# Recognition of a NifX-family protein by an antibody Fv

The target is a predicted Fe-Mo cluster-binding protein of the NifX family from Campylobacterota, possibly a single domain of it.

Target sequence: MRVVYPTDENMGYLSRRGAHFGKAKFYTIIILEDGKIVDVDVIENPGHSSGACANAVSNIMALNPDALVVSGIGGSPAAKFAEAGLDVYYDPESPTVEKSIEKLLKNELKNISGQGTCSAH

Starting Fv: VH: QVQLVQSGAEVKKPGSSVKVSCKASGDTSGIPHVSWVRQAPGQGLEWMGGIIPLRGKTNYAPKFQDTVTITADKSTNTVYMEMRSLRSEDTAVYYCASTNPNLGPGFAFDPWGQGTLVTVSS VL: QSALTQPASVSGSPGQSITISCTGTSSDIGRYGYVSWYQQHPGKAPKLMIFDDSKRPSGVSNRFSGSKSGNTASLTISGLQVEDEADYYCSSRINLSPIYVFGGGTKLTVL

The site is built largely from loops, around target Asn64 to Asp66, Gly85 to Asp87 and Asn107 to Ser113. It offers carboxylates and exposed backbone, bordered by the nonpolar side chains of Met1, Met61, Leu104 and Leu105.

Binder residues are marked VH or VL, and unmarked residues belong to the target. Numbering is sequential along each chain. Each variant is compared with its parent, the best design up to that point. All structures and binding effects are computational predictions, not experimental measurements.

## VL Tyr32→Trp/Arg93→Lys

The pair VL Tyr32→Trp/Arg93→Lys seems to hurt predicted binding. In the parent, VL Tyr32 of CDR-L1 lies against Glu108, Leu109 and Lys110, while VL Arg93 of CDR-L3 forms a salt bridge with Asp87. Both replacements preserve these interactions, and the tryptophan adds a hydrogen bond to the Glu108 backbone. Nearby, VL Asn95 rearranges and leaves Tyr89, but the contacts do not clearly explain the decline.

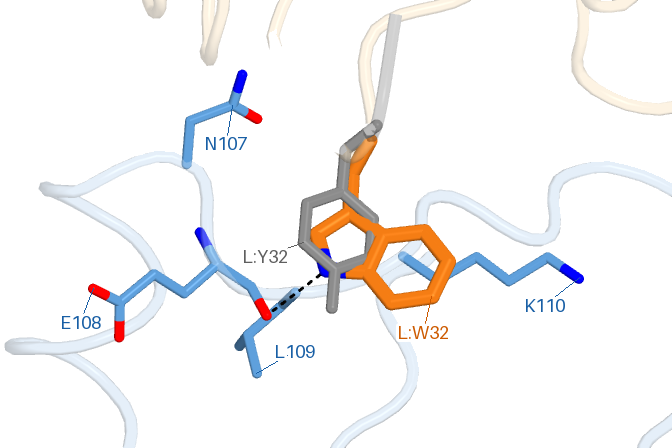
VL Tyr32→Trp beside target Asn107 to Lys110, with the old side chain gray, the new one orange and target residues blue. Each close-up shows one of several predicted models, with close polar atoms joined by dashes; only those that persist from model to model count as bonds in the text.

## VL Asp28→Asn

Carrying VL Asp28→Asn, the binder is predicted to attach far less firmly. Neither side chain has a steady contact with the target, yet the pose shifts. The aspartate may help shape CDR-L1, although the interface itself offers no explanation.

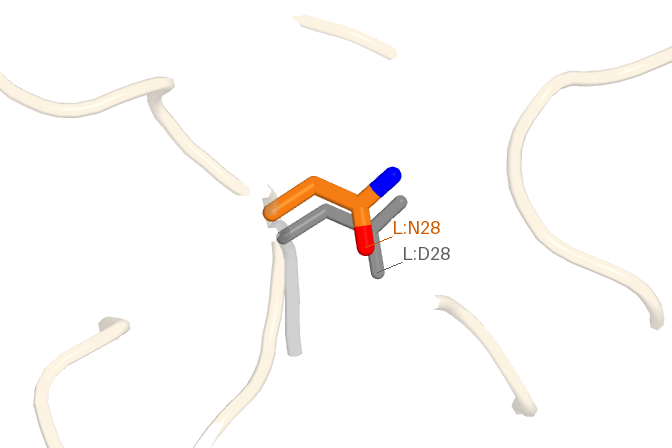
VL Asp28→Asn, with no target residue near enough to draw.

## VH Arg55→Tyr

The change VH Arg55→Tyr is made in CDR-H2, and the computed outcome is a steep decline in binding. The arginine rests on Met61 and hydrogen-bonds to the Pro65 backbone. With tyrosine the Fv adopts a different pose, in which the ring meets Ile43, Pro46 and Leu63 and the residue bonds to the Asn59 backbone. A rigid ring apparently fits the original location poorly.

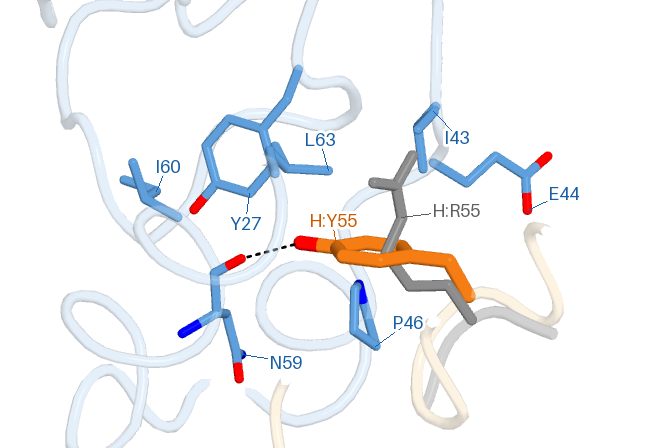
VH Arg55→Tyr near target Ile43, Pro46, Asn59 and Leu63, with the parent laid onto the variant's pose.

## VL Arg93→Asn

VL Arg93→Asn appears to hurt modelled binding severely. The variant cannot be placed reliably on the target, so its contacts are unknown. Asparagine is shorter than arginine and uncharged, which suggests that giving up the salt bridge to Asp87 is costly.

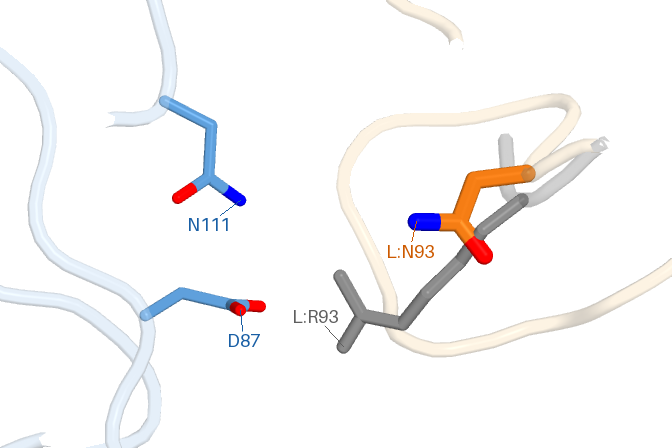
VL Arg93→Asn laid onto the parent's pose, beside target Asp87 and Asn111.

## VL Tyr32→Phe/Arg93→His

With VL Tyr32→Phe/Arg93→His, the binder is expected to hold the target much more weakly. No trustworthy pose emerges. Phenylalanine retains a ring for the Glu108 to Lys110 stretch, whereas the short, mostly neutral histidine is a poor substitute for arginine opposite Asp87. The second change is the likelier cause, though the pair does not separate them.

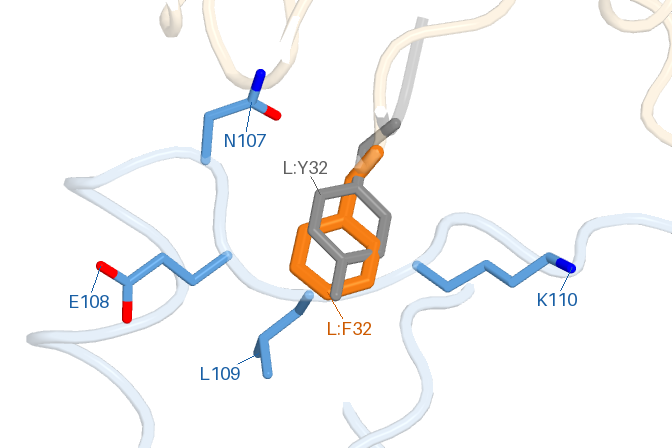
VL Tyr32→Phe beside target Asn107 to Lys110.

## VH Gly104→Glu / VL Tyr34→Asp

Two changes are made, VH Gly104→Glu / VL Tyr34→Asp, and predicted binding falls sharply. VL Tyr34 hydrogen-bonds to the Asn111 backbone, but the shorter aspartate finds no lasting partner. The glycine grazes Ser113, and the glutamate only brushes Gln115. Neighboring VH Pro105 also loses its packing against Asn111, Ile112 and Ser113. Unpaired carboxylates may unsettle this edge of the interface.

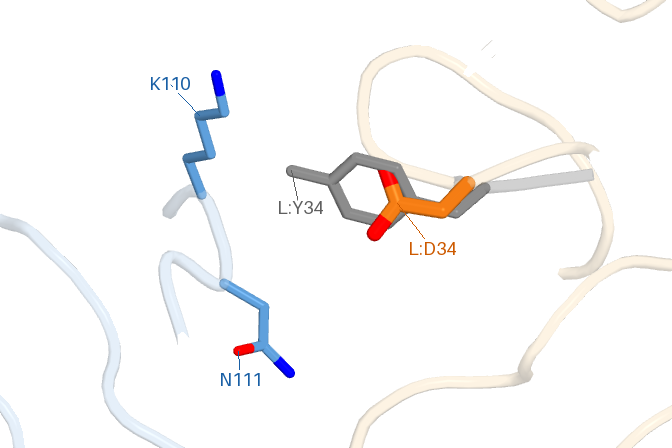
VL Tyr34→Asp beside target Lys110 and Asn111.

## VL Tyr32→Arg/Arg93→Gln

In the model, VL Tyr32→Arg/Arg93→Gln seems very harmful to binding. The position of the Fv is too uncertain for contacts to be read. The changes remove both the ring against Glu108 to Lys110 and the charge facing Asp87, and a new arginine in CDR-L1 apparently does not compensate.

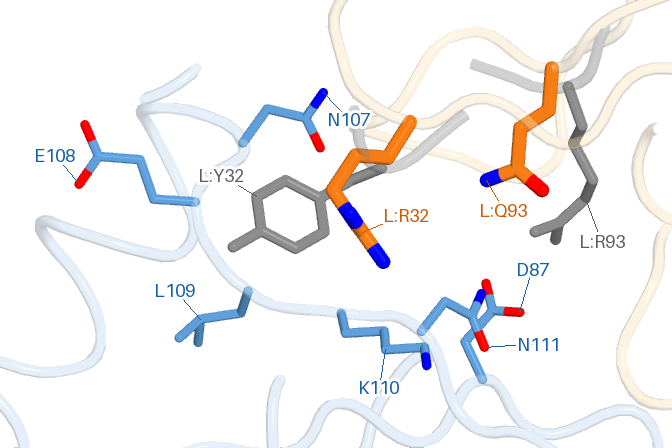
VL Tyr32→Arg/Arg93→Gln laid onto the parent's pose, with target Asp87 and Asn107 to Asn111.

## VH Ile52→Leu/Leu54→Lys / VL Pro98→Lys

Carrying VH Ile52→Leu/Leu54→Lys / VL Pro98→Lys, the binder is predicted to attach far less firmly. In the parent, VH Ile52 covers Gly85, VH Leu54 makes no persistent contact, and VL Pro98 just reaches Asp87. The variant has no dependable pose, so the loss cannot be traced to any one change.

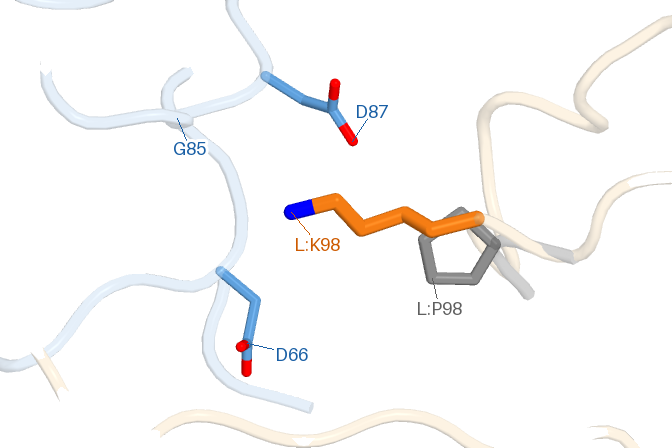
VL Pro98→Lys laid onto the parent's pose, near target Asp66, Gly85 and Asp87.

## VH Pro101→Leu

CDR-H3 receives VH Pro101→Leu, and computed binding is essentially unchanged. Leucine sits against Ala82 and Glu83 just as proline does, so this contact seems not to need the proline ring. The starting design remains the parent.

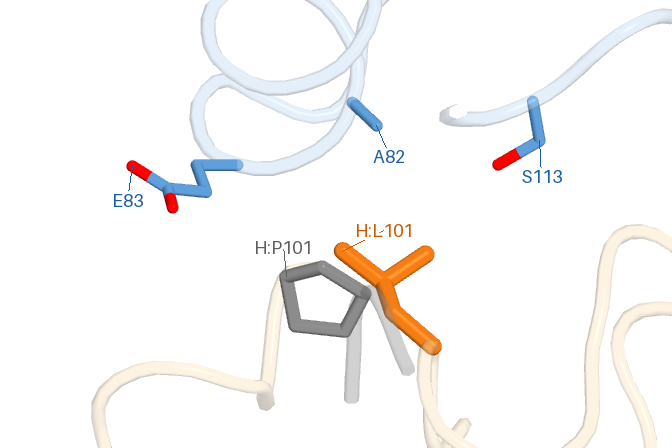
VH Pro101→Leu beside target Ala82, Glu83 and Ser113.

## VL Pro98→Lys

On its own, VL Pro98→Lys seems to help predicted binding. Where proline only skims Asp87, lysine extends to hydrogen-bond with the Asp66 backbone. Its positive charge probably also suits the neighborhood of Asp66 and Asp87. A useful change can therefore hide in an unfavorable combination, as this one does in the earlier triple. The variant becomes the parent.

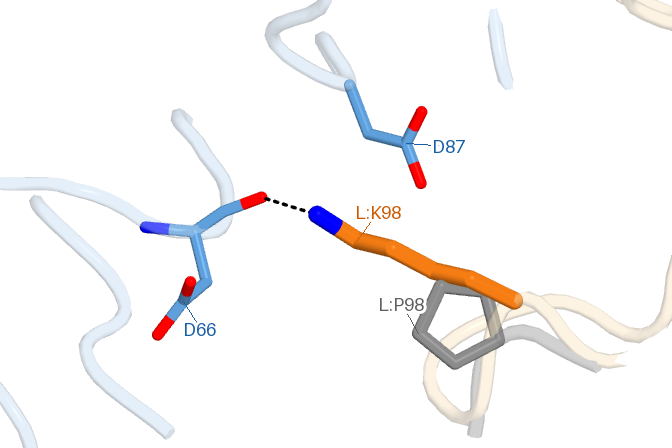
VL Pro98→Lys beside target Asp66 and Asp87.

## VH Gly30→Thr/Phe107→Tyr / VL Arg93→Tyr

With VH Gly30→Thr/Phe107→Tyr / VL Arg93→Tyr, attachment is expected to be much weaker. In the parent, VH Gly30 has no steady partner, VH Phe107 leans on Ser113, and VL Arg93 pairs with Asp87. No reliable complex is obtained, as with every other neutral replacement of that arginine. Loss of its salt bridge is a plausible cause, though the VH changes may contribute.

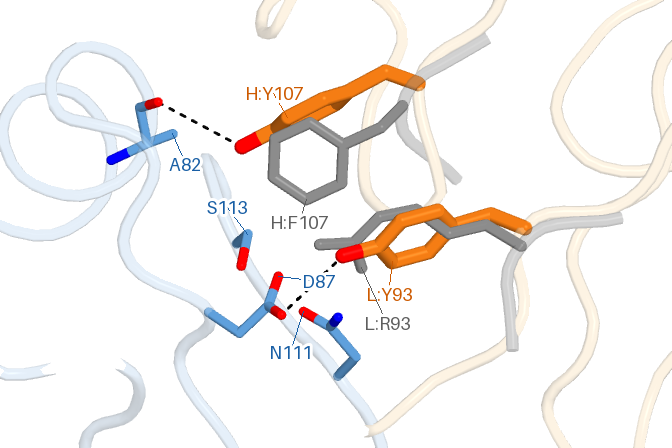
VH Phe107→Tyr / VL Arg93→Tyr with target Ala82, Asp87, Asn111 and Ser113.

## VH Ile52→Leu/Pro101→Thr/Phe107→His

Three changes are made, VH Ile52→Leu/Pro101→Thr/Phe107→His, and the predicted outcome is an improvement in binding. Leucine maintains the contact with Gly85, and threonine those with Ala82 and Glu83. Histidine exchanges phenylalanine's packing against Ser113 for a hydrogen bond to Asp87. A polar ring suits that carboxylate, but the gain belongs to the set, and all three pass into the parent.

VH Leu54→Lys is now the only member of the earlier CDR-H2 and CDR-L3 triple not found in an improved design, which makes it the main suspect there.

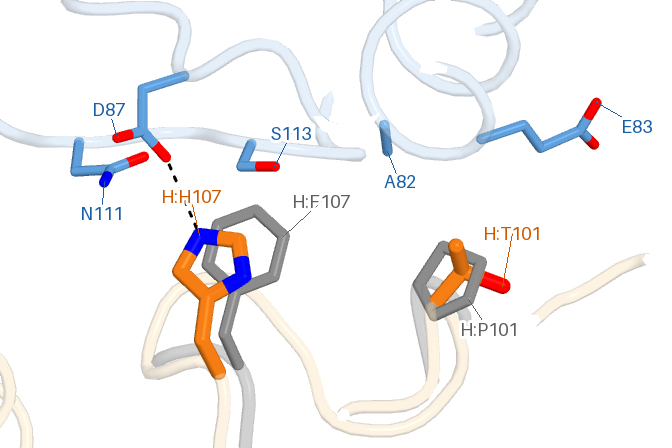
VH Pro101→Thr/Phe107→His with target Ala82, Glu83, Asp87, Asn111 and Ser113.

## VL Gly33→Asp/Asn95→His

VL Gly33→Asp/Asn95→His appears to help modelled binding. The aspartate hydrogen-bonds to Asn107, where glycine has no steady contact. The histidine keeps asparagine's contact with Tyr89 and its bond to Asn107, while adding packing against Asn107 and a bond to the Leu104 backbone.

Elsewhere, VL Lys98 gains a salt bridge with Asp87 and the VH Gly104 backbone bonds to Ser113. Bonds from VL Ser26 to Asn107 and VL Tyr32 to Glu108 lapse, and VH Pro105 leaves Ile112. Closer enclosure of Asn107 may help outweigh these losses. Both changes are carried forward.

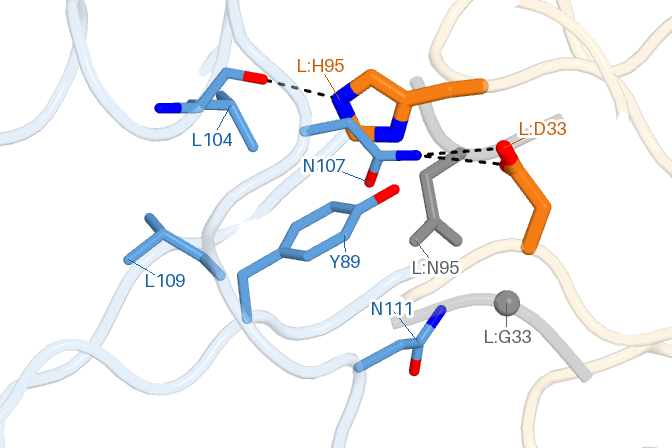
VL Gly33→Asp/Asn95→His with target Tyr89, Leu104, Asn107, Leu109 and Asn111.

## VL Tyr32→Ala

Carrying VL Tyr32→Ala, the binder is predicted to hold on far less firmly. Tyrosine spans Asn107 to Lys110, whereas alanine scarcely reaches Asn107. Hydrogen bonds from VL Asp33, VH Gly104 and VH His107 also disappear, and new contacts elsewhere do not make up the difference. The ring seems both to cover the target loop and to help seat the Fv.

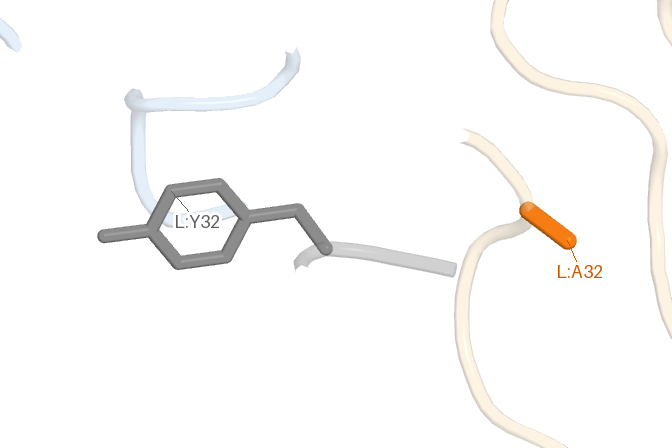
VL Tyr32→Ala, with the parent laid onto the variant's pose and no target residue drawn.

## VL Lys98→Arg

The change VL Lys98→Arg is made, and computed binding declines. Arginine keeps the bond to the Asp66 backbone and adds one to the Gly85 backbone, but its salt bridge goes to Asp66 instead of Asp87. Amid other rearrangements, VH Gly104 loses its bond to Ser113. The choice of partner may matter more than the added bonds, and lysine is retained.

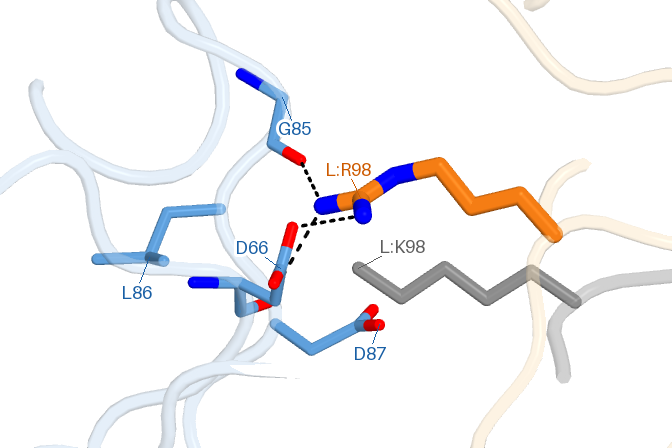
VL Lys98→Arg beside target Asp66 and Gly85 to Asp87.

## VH Arg55→Leu

VH Arg55→Leu seems neutral for predicted binding. Leucine gives up the bond to the Pro65 backbone but stays on Met61 and also meets Leu86. VH His33 and VH Leu54 gain contacts around Glu83, while CDR-H3 loses contacts with Glu83, Asp87 and Ser113. The exchanges appear to balance, suggesting that this position needs no charge and accepts an aliphatic chain more readily than tyrosine's ring. The parent keeps arginine.

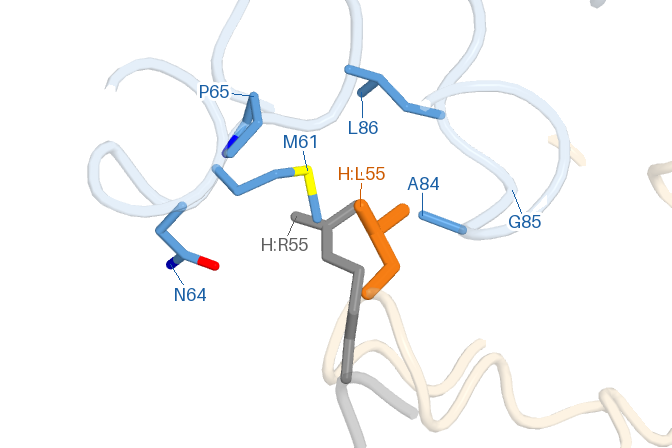
VH Arg55→Leu with target Met61, Asn64, Pro65 and Ala84 to Leu86.

## VL Lys98→Gln

With VL Lys98→Gln, the binder is expected to attach less firmly. Glutamine makes only glancing contact with Gly85 and Asp87, reproducing neither the bond to the Asp66 backbone nor the salt bridge. Polarity without charge seems insufficient here, and the parent stands.

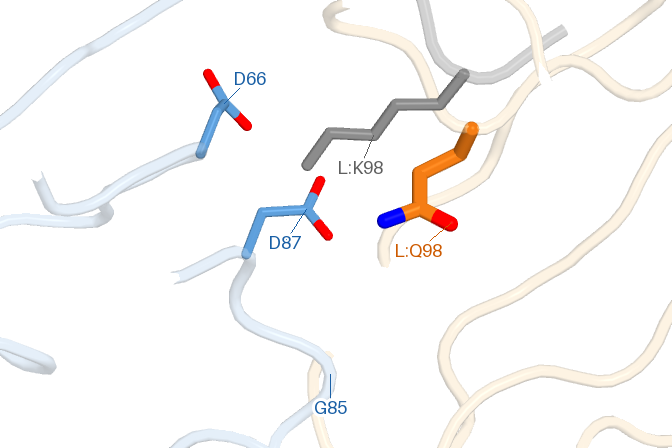
VL Lys98→Gln beside target Asp66, Gly85 and Asp87.

## The resulting Fv

The best design combines VH Ile52→Leu/Pro101→Thr/Phe107→His with VL Gly33→Asp/Asn95→His/Pro98→Lys. It is predicted to bind far better than the starting Fv, and its interface is modelled with confidence.

Final Fv: VH: QVQLVQSGAEVKKPGSSVKVSCKASGDTSGIPHVSWVRQAPGQGLEWMGGILPLRGKTNYAPKFQDTVTITADKSTNTVYMEMRSLRSEDTAVYYCASTNTNLGPGHAFDPWGQGTLVTVSS VL: QSALTQPASVSGSPGQSITISCTGTSSDIGRYDYVSWYQQHPGKAPKLMIFDDSKRPSGVSNRFSGSKSGNTASLTISGLQVEDEADYYCSSRIHLSKIYVFGGGTKLTVL

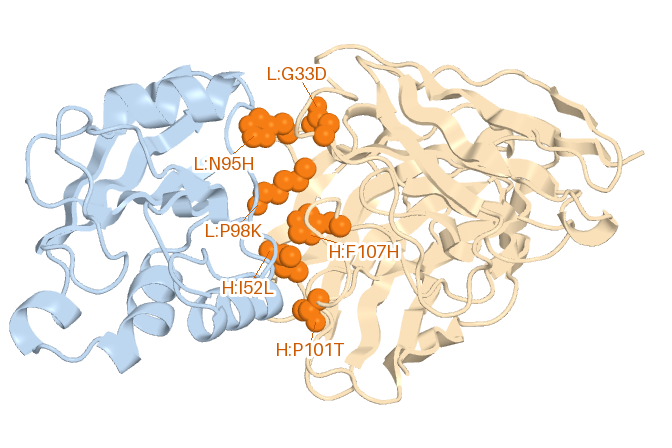
The final complex, with the target pale blue, the binder pale orange and side chains that differ from the start as orange spheres.

## What this target asks of a binder

The predictions favor positive charges and hydrogen-bond donors around target Asp87 and Asp66. VL Arg93, VL Lys98 and VH His107 converge on Asp87, while VH Lys57 engages Asp66 and Asn64. Side-chain shape appears to matter alongside charge, since lysine outperforms arginine at VL position 98. Every variant lacking VL Arg93 fares worse, least so with lysine, although only asparagine is tested alone.

Along target Asn107 to Lys110, they favor the broad ring of VL Tyr32, with the polar pair VL Asp33 and VL His95 bonding to Asn107. Nonpolar packing completes the modelled interface: VL Leu96 against Met1, Leu104 and Leu105, VH Leu52 over Gly85, and VH Pro105 against Asn111 and Ser113. There is some latitude at VH position 101, and VH position 55 accepts arginine or leucine.

The predictions argue against neutral replacements for VL Arg93 or VL Lys98, truncating VL Tyr32, tyrosine at VH position 55, and acids placed together at VH position 104 and VL position 34. They also favor keeping VL Asp28, even though it makes no steady contact with the target.